# Substitutions in a nanobody modelled against a Fictibacillus dehydratase subunit

The target was the medium subunit of a dehydratase from Fictibacillus, or possibly one domain of it.

Target sequence: MDDHKAVFVPIISQKVSSSISLKEMCAGLEEEGVPYRISAEPQEHSSSLPISILIKGNQFMIFHEKLPEGQSYLNGTAGLERWGGKNAARLVKGLPLCLE

Starting nanobody (VHH) sequence: QVQLQESGGGLVQAGGSLRLSCTTSGFTSGSTVKSWFRQAPGEEREFVGAINRYSDTTDYADSVEGRFTISRDNAKNTFYLQMNSLKTEDTAVYYCARIKIKRDDNGTLNVTFVWGQGTQVTVSS

Structure prediction before any mutation:
Amino acid sequence: MDDHKAVFVPIISQKVSSSISLKEMCAGLEEEGVPYRISAEPQEHSSSLPISILIKGNQFMIFHEKLPEGQSYLNGTAGLERWGGKNAARLVKGLPLCLE
Amino acid sequence: QVQLQESGGGLVQAGGSLRLSCTTSGFTSGSTVKSWFRQAPGEEREFVGAINRYSDTTDYADSVEGRFTISRDNAKNTFYLQMNSLKTEDTAVYYCARIKIKRDDNGTLNVTFVWGQGTQVTVSS
């Protein structure tokens, strides 16, 4: 019944106060055409995509499943949410980041 | 040291136009996204628009799309925000910004903004 996984970027945003705008983060993903789902808690293996986003405090963190547990690929702060969502989507698409 | 300086703010009537400038100095890298933000009193800073460093590709917030245009001067480290059909809701301090990227010892990319000082735009009815 639950053997296949949906295609989306998980965005984990705990309901504790955060200065990171979910609206802007989602706008970045939407502009790149990449689906996402917001939840308060991580859900083990719910998505087939290798990219996830954690929003905590004044930061967001983008993770790639091939990196060691706990190591993020990219960290950003408030004001960078839209740009962060775009880059998360680019990672999903296998496009190079325009960071270097 | 990277420094950004906004100019061109002021008082303008609704329906009018204004052009803001952002001059950069001390820059040695051309690898950053250049963007505009604004902040009204008591509000959070909001995205206005950005231009990509590799192309003339631009992005705008829905609230300003069709009215605001970002451009740059070929000869100077200066970029512009042309604001047309101004509304009282556009009243804010406007900031230009660039992205600063640092790779830490773990290989993680840490991305922050470098902000200008801001310039006040006031749109009167």

Numbering ran sequentially along each chain, without an antibody scheme. The site on the target included a strand from S72 to G76, a loop from A78 to L80, helical residues including W83 and K86, and the terminal loop from L97 to E100. All structures and interface effects described here were computed, not measured. Each step introduced substitutions into the parent sequence, the best nanobody up to that point, and was compared with it.

## The CDR loops and the target surface

The first step, V33L in CDR1, had a positive predicted effect. The starting nanobody could not be placed reliably on the target, whereas the variant settled with L33 against target W83. The longer leucine plausibly reached the indole ring more easily than valine. V33L was carried forward.

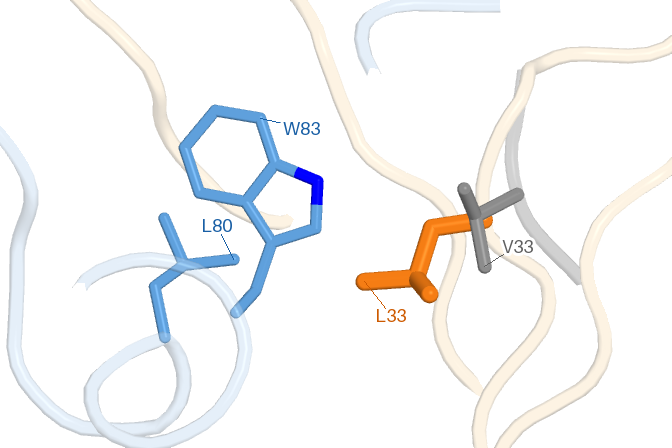
V33L is shown with target L80 and W83, with the old side chain in gray, the new one in orange and target residues in blue. Each close-up shows one of several predicted models, with close polar atoms joined by dashes; the text counts only contacts that most of the models share.

Combining R53H and D59K in CDR2 with T108I in CDR3 was predicted to be severely damaging. In the parent sequence, R53 grazed target E100, D59 formed a salt bridge with target K86, and T108 hydrogen-bonded to the backbone of target S72. The variant had no dependable placement. Lysine would repel target K86 and isoleucine lacks threonine's hydroxyl, so either could have contributed.

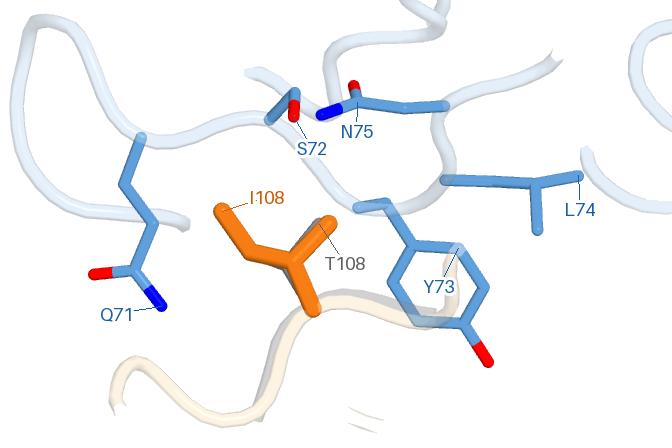
T108I is shown beside target residues Q71 to N75.

S31N in CDR1 with N110T in CDR3 underperformed in silico. S31 had only brushed target E100, while N110 had hydrogen-bonded to target N75. The variant's position was uncertain. The shorter, branched threonine may have been unable to reproduce the amide's bond, although the two substitutions were not separated.

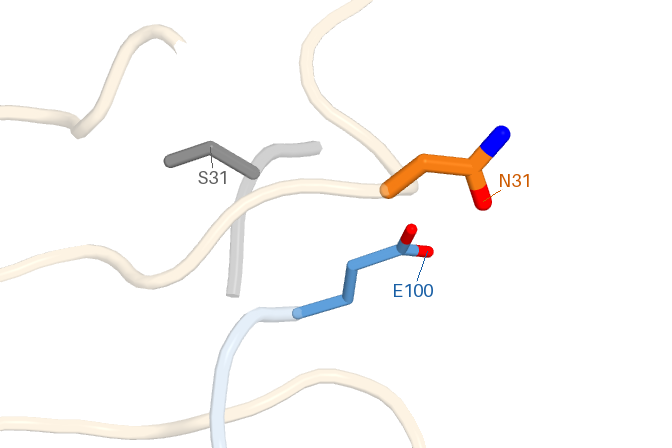
S31N is shown with target E100.

R53K and Y54K in CDR2, with N106Q in CDR3, were predicted to be tolerated, without gain, and were not retained. K53 lost arginine's marginal contact with target E100, but K54 lay against that glutamate, where tyrosine had made no steady contact. Q106 kept the hydrogen bond to target Q71, which came from the nanobody backbone and presumably needed no particular side chain.

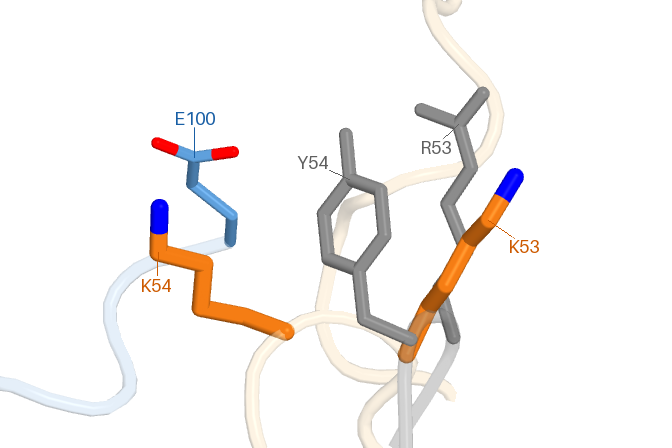
Y54K and R53K are shown with target E100.

## CDR3, the target strand and its neighboring loops

The calculation disfavored L33P in CDR1 combined with V111I and T112Q in CDR3. L33 had rested on target W83, and V111 had contacted target L74, L80 and W83 while pairing its backbone with target N75. T112 had been peripheral. No reliable complex emerged, perhaps because proline shortened the reach toward the tryptophan and constrained CDR1, though its part was not isolated.

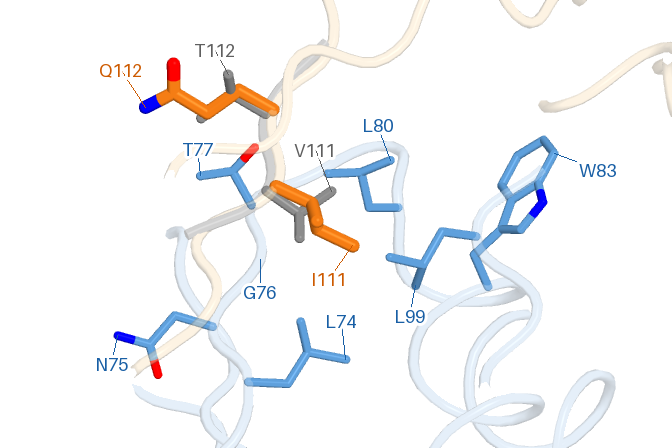
V111I and T112Q are shown with target L74 to T77, L80, W83 and L99.

For the CDR3 substitutions I99L, T108G and N110R, the predicted effect was strongly negative. In the parent sequence, I99 lay against target W83, T108 bonded to the backbone of target S72 and touched target L74, and N110 bonded to target N75. The variant could not be positioned with confidence. Losing a hydroxyl and replacing a compact amide with a long cation may have loosened the loop from the strand.

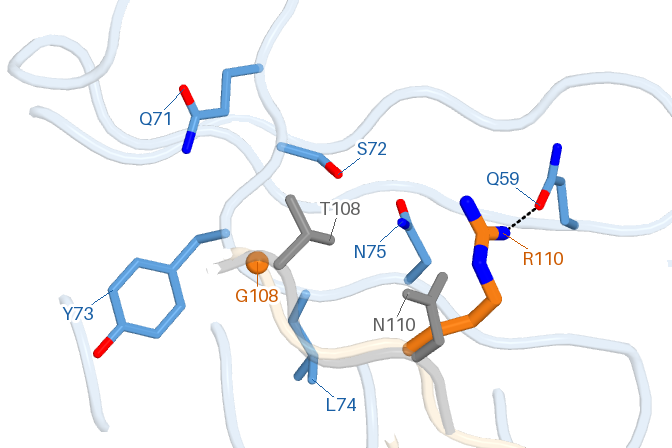
T108G and N110R are shown with target Q59 and Q71 to N75.

T32M in CDR1, with I99Y and L109N in CDR3, was predicted to be damaging. T32 had contacted target E100, and I99 target W83. L109 had formed backbone hydrogen bonds with target Y73 and N75 while its side chain met target L74 and L99. A polar asparagine would probably suit those leucines poorly, but the variant gave no trustworthy arrangement in which to check this.

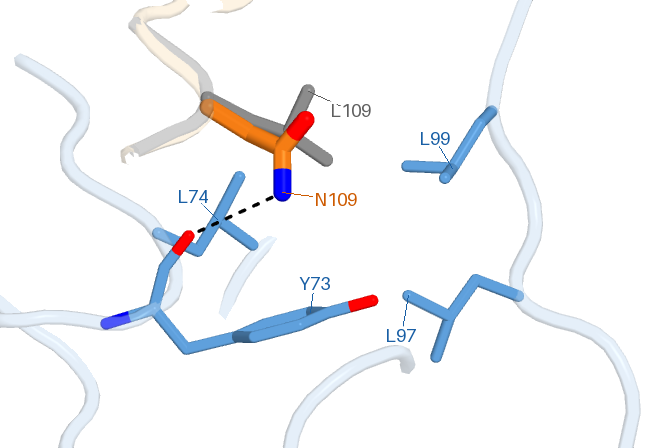
L109N is shown among target Y73, L74, L97 and L99.

I101H, alone in CDR3, was about neutral in the calculation. Isoleucine had leaned on target L99, and histidine made no persistent contact, suggesting that this hydrophobic contact was dispensable. The parent sequence still carried only V33L.

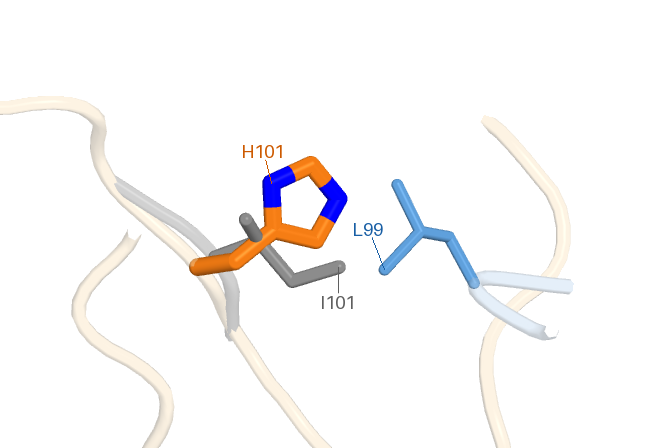
I101H is shown with target L99.

A step combining I101P, L109N and F113I in CDR3 underperformed in silico. I101 had touched target L99, L109 had lain along the target strand, and F113 had covered target G79 and L80. The variant's placement was unresolved. L109N had now appeared in two disfavored variants, consistent with a need for a nonpolar side chain there, although other substitutions accompanied it both times.

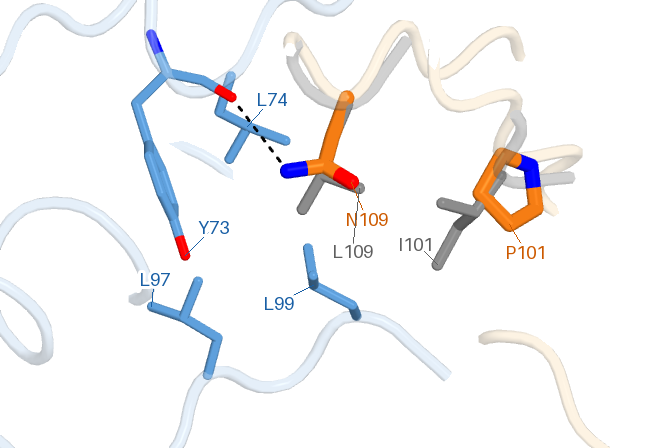
L109N and I101P are shown with target Y73, L74, L97 and L99.

Pairing I101H with F113M in CDR3 was predicted to be advantageous. H101 only skimmed target L99, M113 preserved phenylalanine's contacts with target G79 and L80, and framework W115 newly reached target G79. Since I101H alone had been neutral, F113M was the likelier cause, perhaps because a slimmer side chain let the surfaces approach. Both substitutions entered the parent sequence.

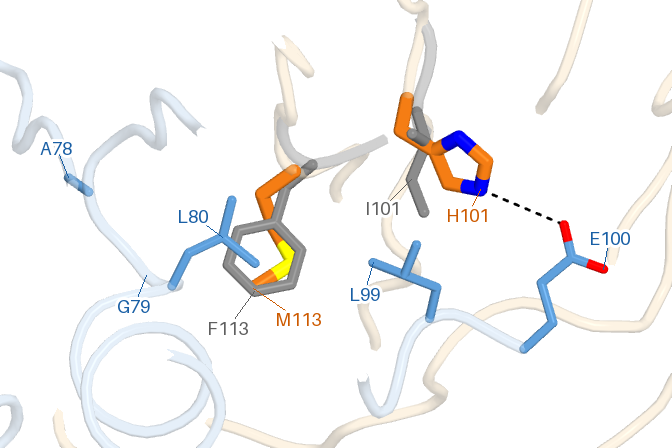
F113M and I101H are shown with target A78 to L80, L99 and E100.

## The rim around target E100 and adjoining positions

Y54H in CDR2 had essentially no predicted effect and was not kept. Both rings made only glancing contact with target E100. Nanobody S31, which now rested on that glutamate in the parent sequence, lost this packing at no evident cost.

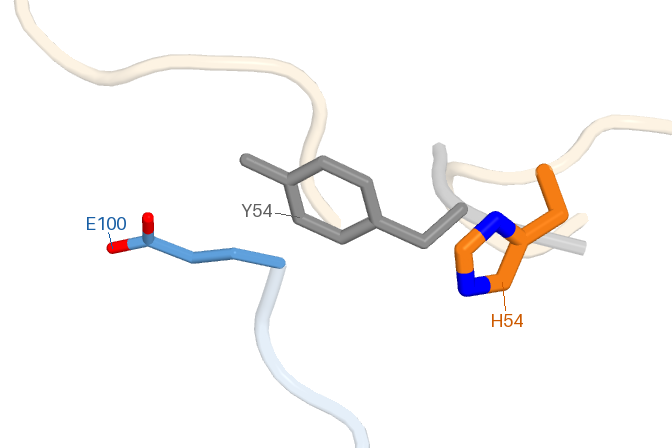
Y54H is shown with target E100.

S31N in CDR1 with Y54N in CDR2 was predicted to be tolerated, leaving the parent sequence unchanged. Contact with target E100 became marginal at position 31 and was no longer steady at position 54. This tolerance suggested that N110T had been the more harmful partner in the earlier S31N variant, although the backgrounds differed.

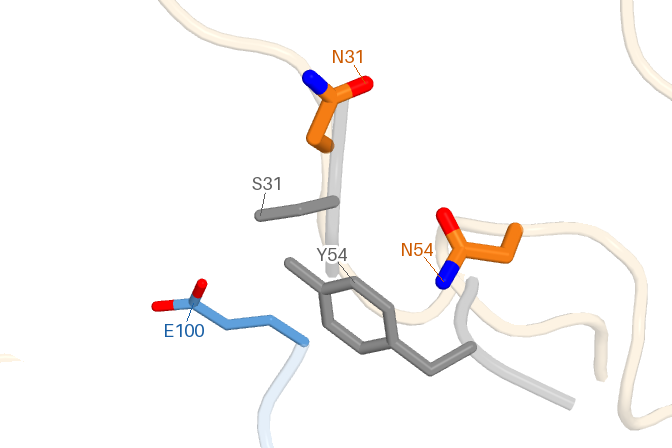
S31N and Y54N are shown with target E100.

S31R in CDR1, with V111L and T112L in CDR3, outperformed the parent sequence in silico. R31 touched target E100 more lightly than serine had, and L112 remained peripheral. L111 kept the backbone bond to target N75 and the contacts with target L74 and L80, but left target W83. Nanobody S35 and F37 now met that tryptophan, and L33 reached target E100. The benefit may have come from this wider repacking, and all three substitutions were carried forward.

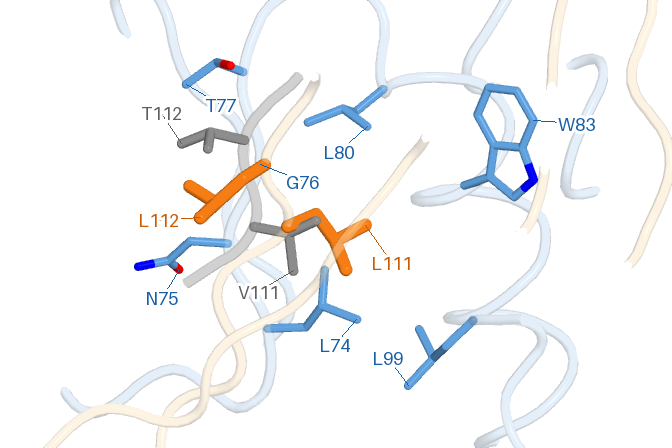
V111L and T112L are shown with target L74 to T77, L80, W83 and L99.

The predicted effect of T57D in CDR2 was negative. Neither residue contacted the target consistently, and the only other change was new packing of nanobody L111 against target L99. The contacts did not explain the result.

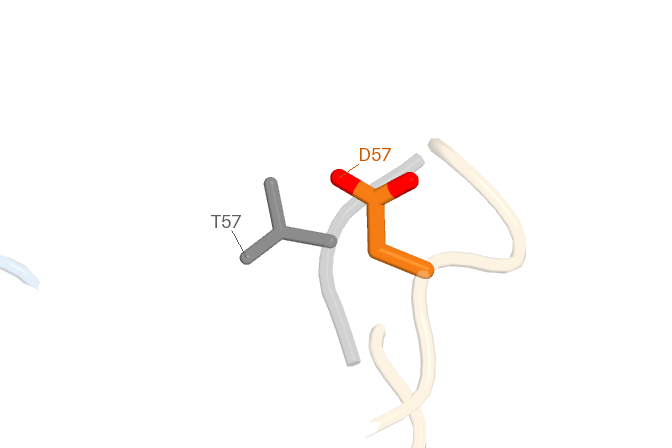
T57D is shown with no target residue near enough to be drawn.

## Contacts from target Q71 to the terminal loop

N52G in CDR2, with N106S and N110H in CDR3, was disfavored by the calculation. Position 52 still grazed target E100, and position 106 kept its backbone bond to target Q71. H110 pressed against target N75, which N110 by then only brushed. Nanobody D59 gained a salt bridge with target R82, but T108 lost target L74, and nanobody S35 and F37 lost target W83. The bulkier histidine may have shifted the loop along the strand.

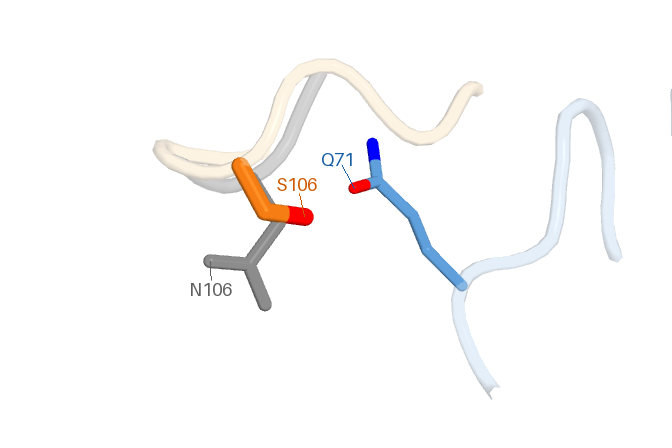
N106S is shown with target Q71.

N52G and N106S, this time with M113A in CDR3, were strongly favored by the calculation. Positions 52 and 106 again kept their contacts, while A113 retained target L80 and gave up target G79. Nanobody R31 now formed a salt bridge with target E100, and framework F47 gained a backbone hydrogen bond to target E24. Nanobody S35 and F37 again left target W83, and F37 left target G79, so those contacts appeared dispensable.

Comparison with the preceding step pointed to alanine, whose small size may have let the nanobody reseat, though the two variants also differed at position 110. All three substitutions joined the parent sequence.

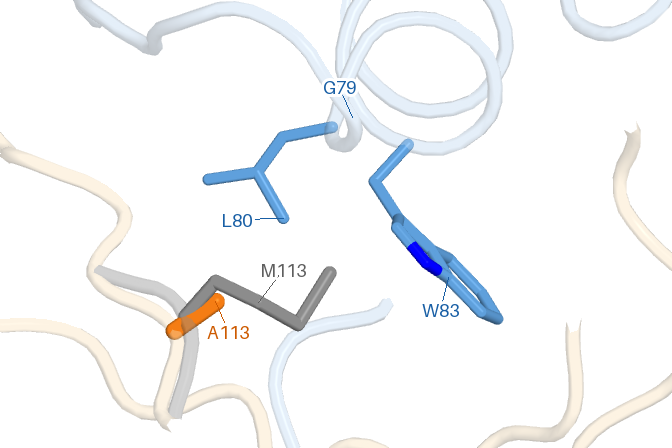
M113A is shown with target G79, L80 and W83.

D59Q in CDR2, with H101Y and G107V in CDR3, underperformed by a wide margin in silico. D59 had paired with target K86 despite lying near the like-charged target E31. H101 had by then acquired a hydrogen bond to the backbone of target L99, and G107 had skirted target Q71. The variant had no credible placement. Loss of the charge pair, loss of the histidine bond or a stiffer loop could each have been responsible.

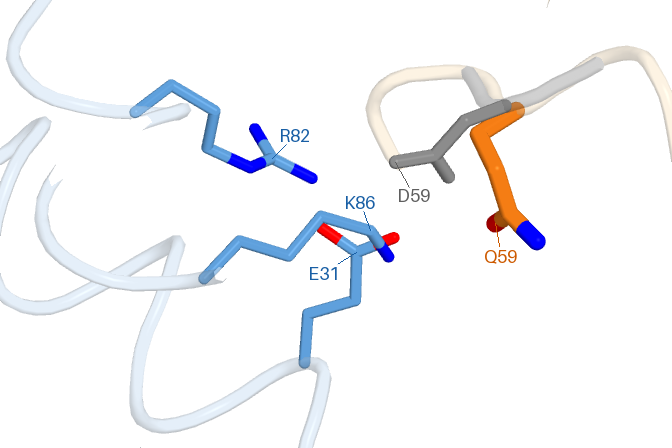
D59Q is shown with target E31, R82 and K86, with the variant laid onto the pose of the parent sequence.

The single CDR3 substitution A113L was predicted to be highly damaging. Leucine touched target G79 as well as L80, and nanobody F37 regained target G79. However, nanobody L33 lost target C98, and the hydrogen bonds from framework E44 and F47 to target S21 and E24 disappeared. This step isolated position 113 and suggested that bulk there acted as a wedge, adding local contact at the expense of distant bonds.

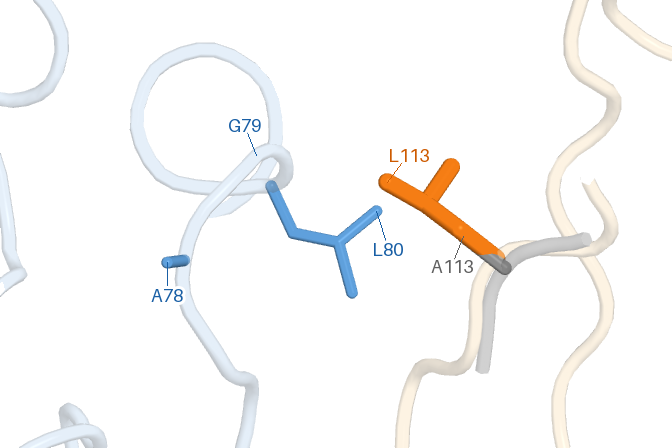
A113L is shown with target A78, G79 and L80.

T32Y in CDR1 had a negative predicted effect. Threonine had made slight contact with target E100, and tyrosine added only a faint one with target L99, while the neighboring nanobody L33 lost target C98. The large ring may have displaced CDR1 without finding useful packing of its own.

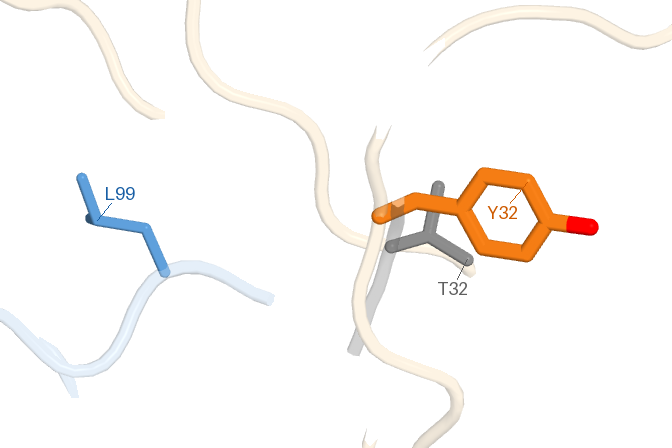
T32Y is shown with target L99.

## The interface as a whole

The best design came from the step combining N52G, N106S and M113A, and it far outperformed the starting nanobody in silico. It differed from the start by S31R, V33L, N52G, I101H, N106S, V111L, T112L and F113A, and its interface was predicted with confidence.

Final sequence: QVQLQESGGGLVQAGGSLRLSCTTSGFTSGRTLKSWFRQAPGEEREFVGAIGRYSDTTDYADSVEGRFTISRDNAKNTFYLQMNSLKTEDTAVYYCARIKHKRDDSGTLNLLAVWGQGTQVTVSS

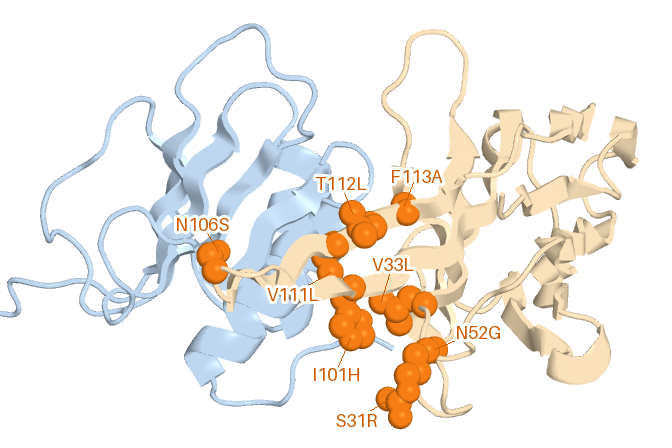
The final complex is shown with the target in pale blue, the nanobody in pale orange and the side chains that differ from the start as orange spheres.

The predictions favored a CDR3 running along the target strand. Nanobody L109 and L111 supplied backbone hydrogen bonds and nonpolar side chains against target L74, and T108 offered a hydroxyl to the backbone of target S72. Nanobody L33, F47, A50 and I99 formed a hydrophobic cover over target W83. The clearest preferences, each supported by a single substitution, were leucine over valine at position 33 and alanine over leucine at position 113, facing target L80.

Around this core, the favored design matched charges, with nanobody R31 and R53 beside target E100 and nanobody D59 beside target K86. Nanobody H101, E44 and F47 added hydrogen bonds to target L99, S21 and E24, respectively. Nanobody positions 54 and 106 accepted several polar side chains.

The predictions argued against bulk at nanobody position 113, tyrosine at 32 and aspartate at 57. With less certainty, because the substitutions came in groups, they also disfavored proline at 33, a polar residue at 109, removal of the negative charge at 59, and replacement of T108 or N110.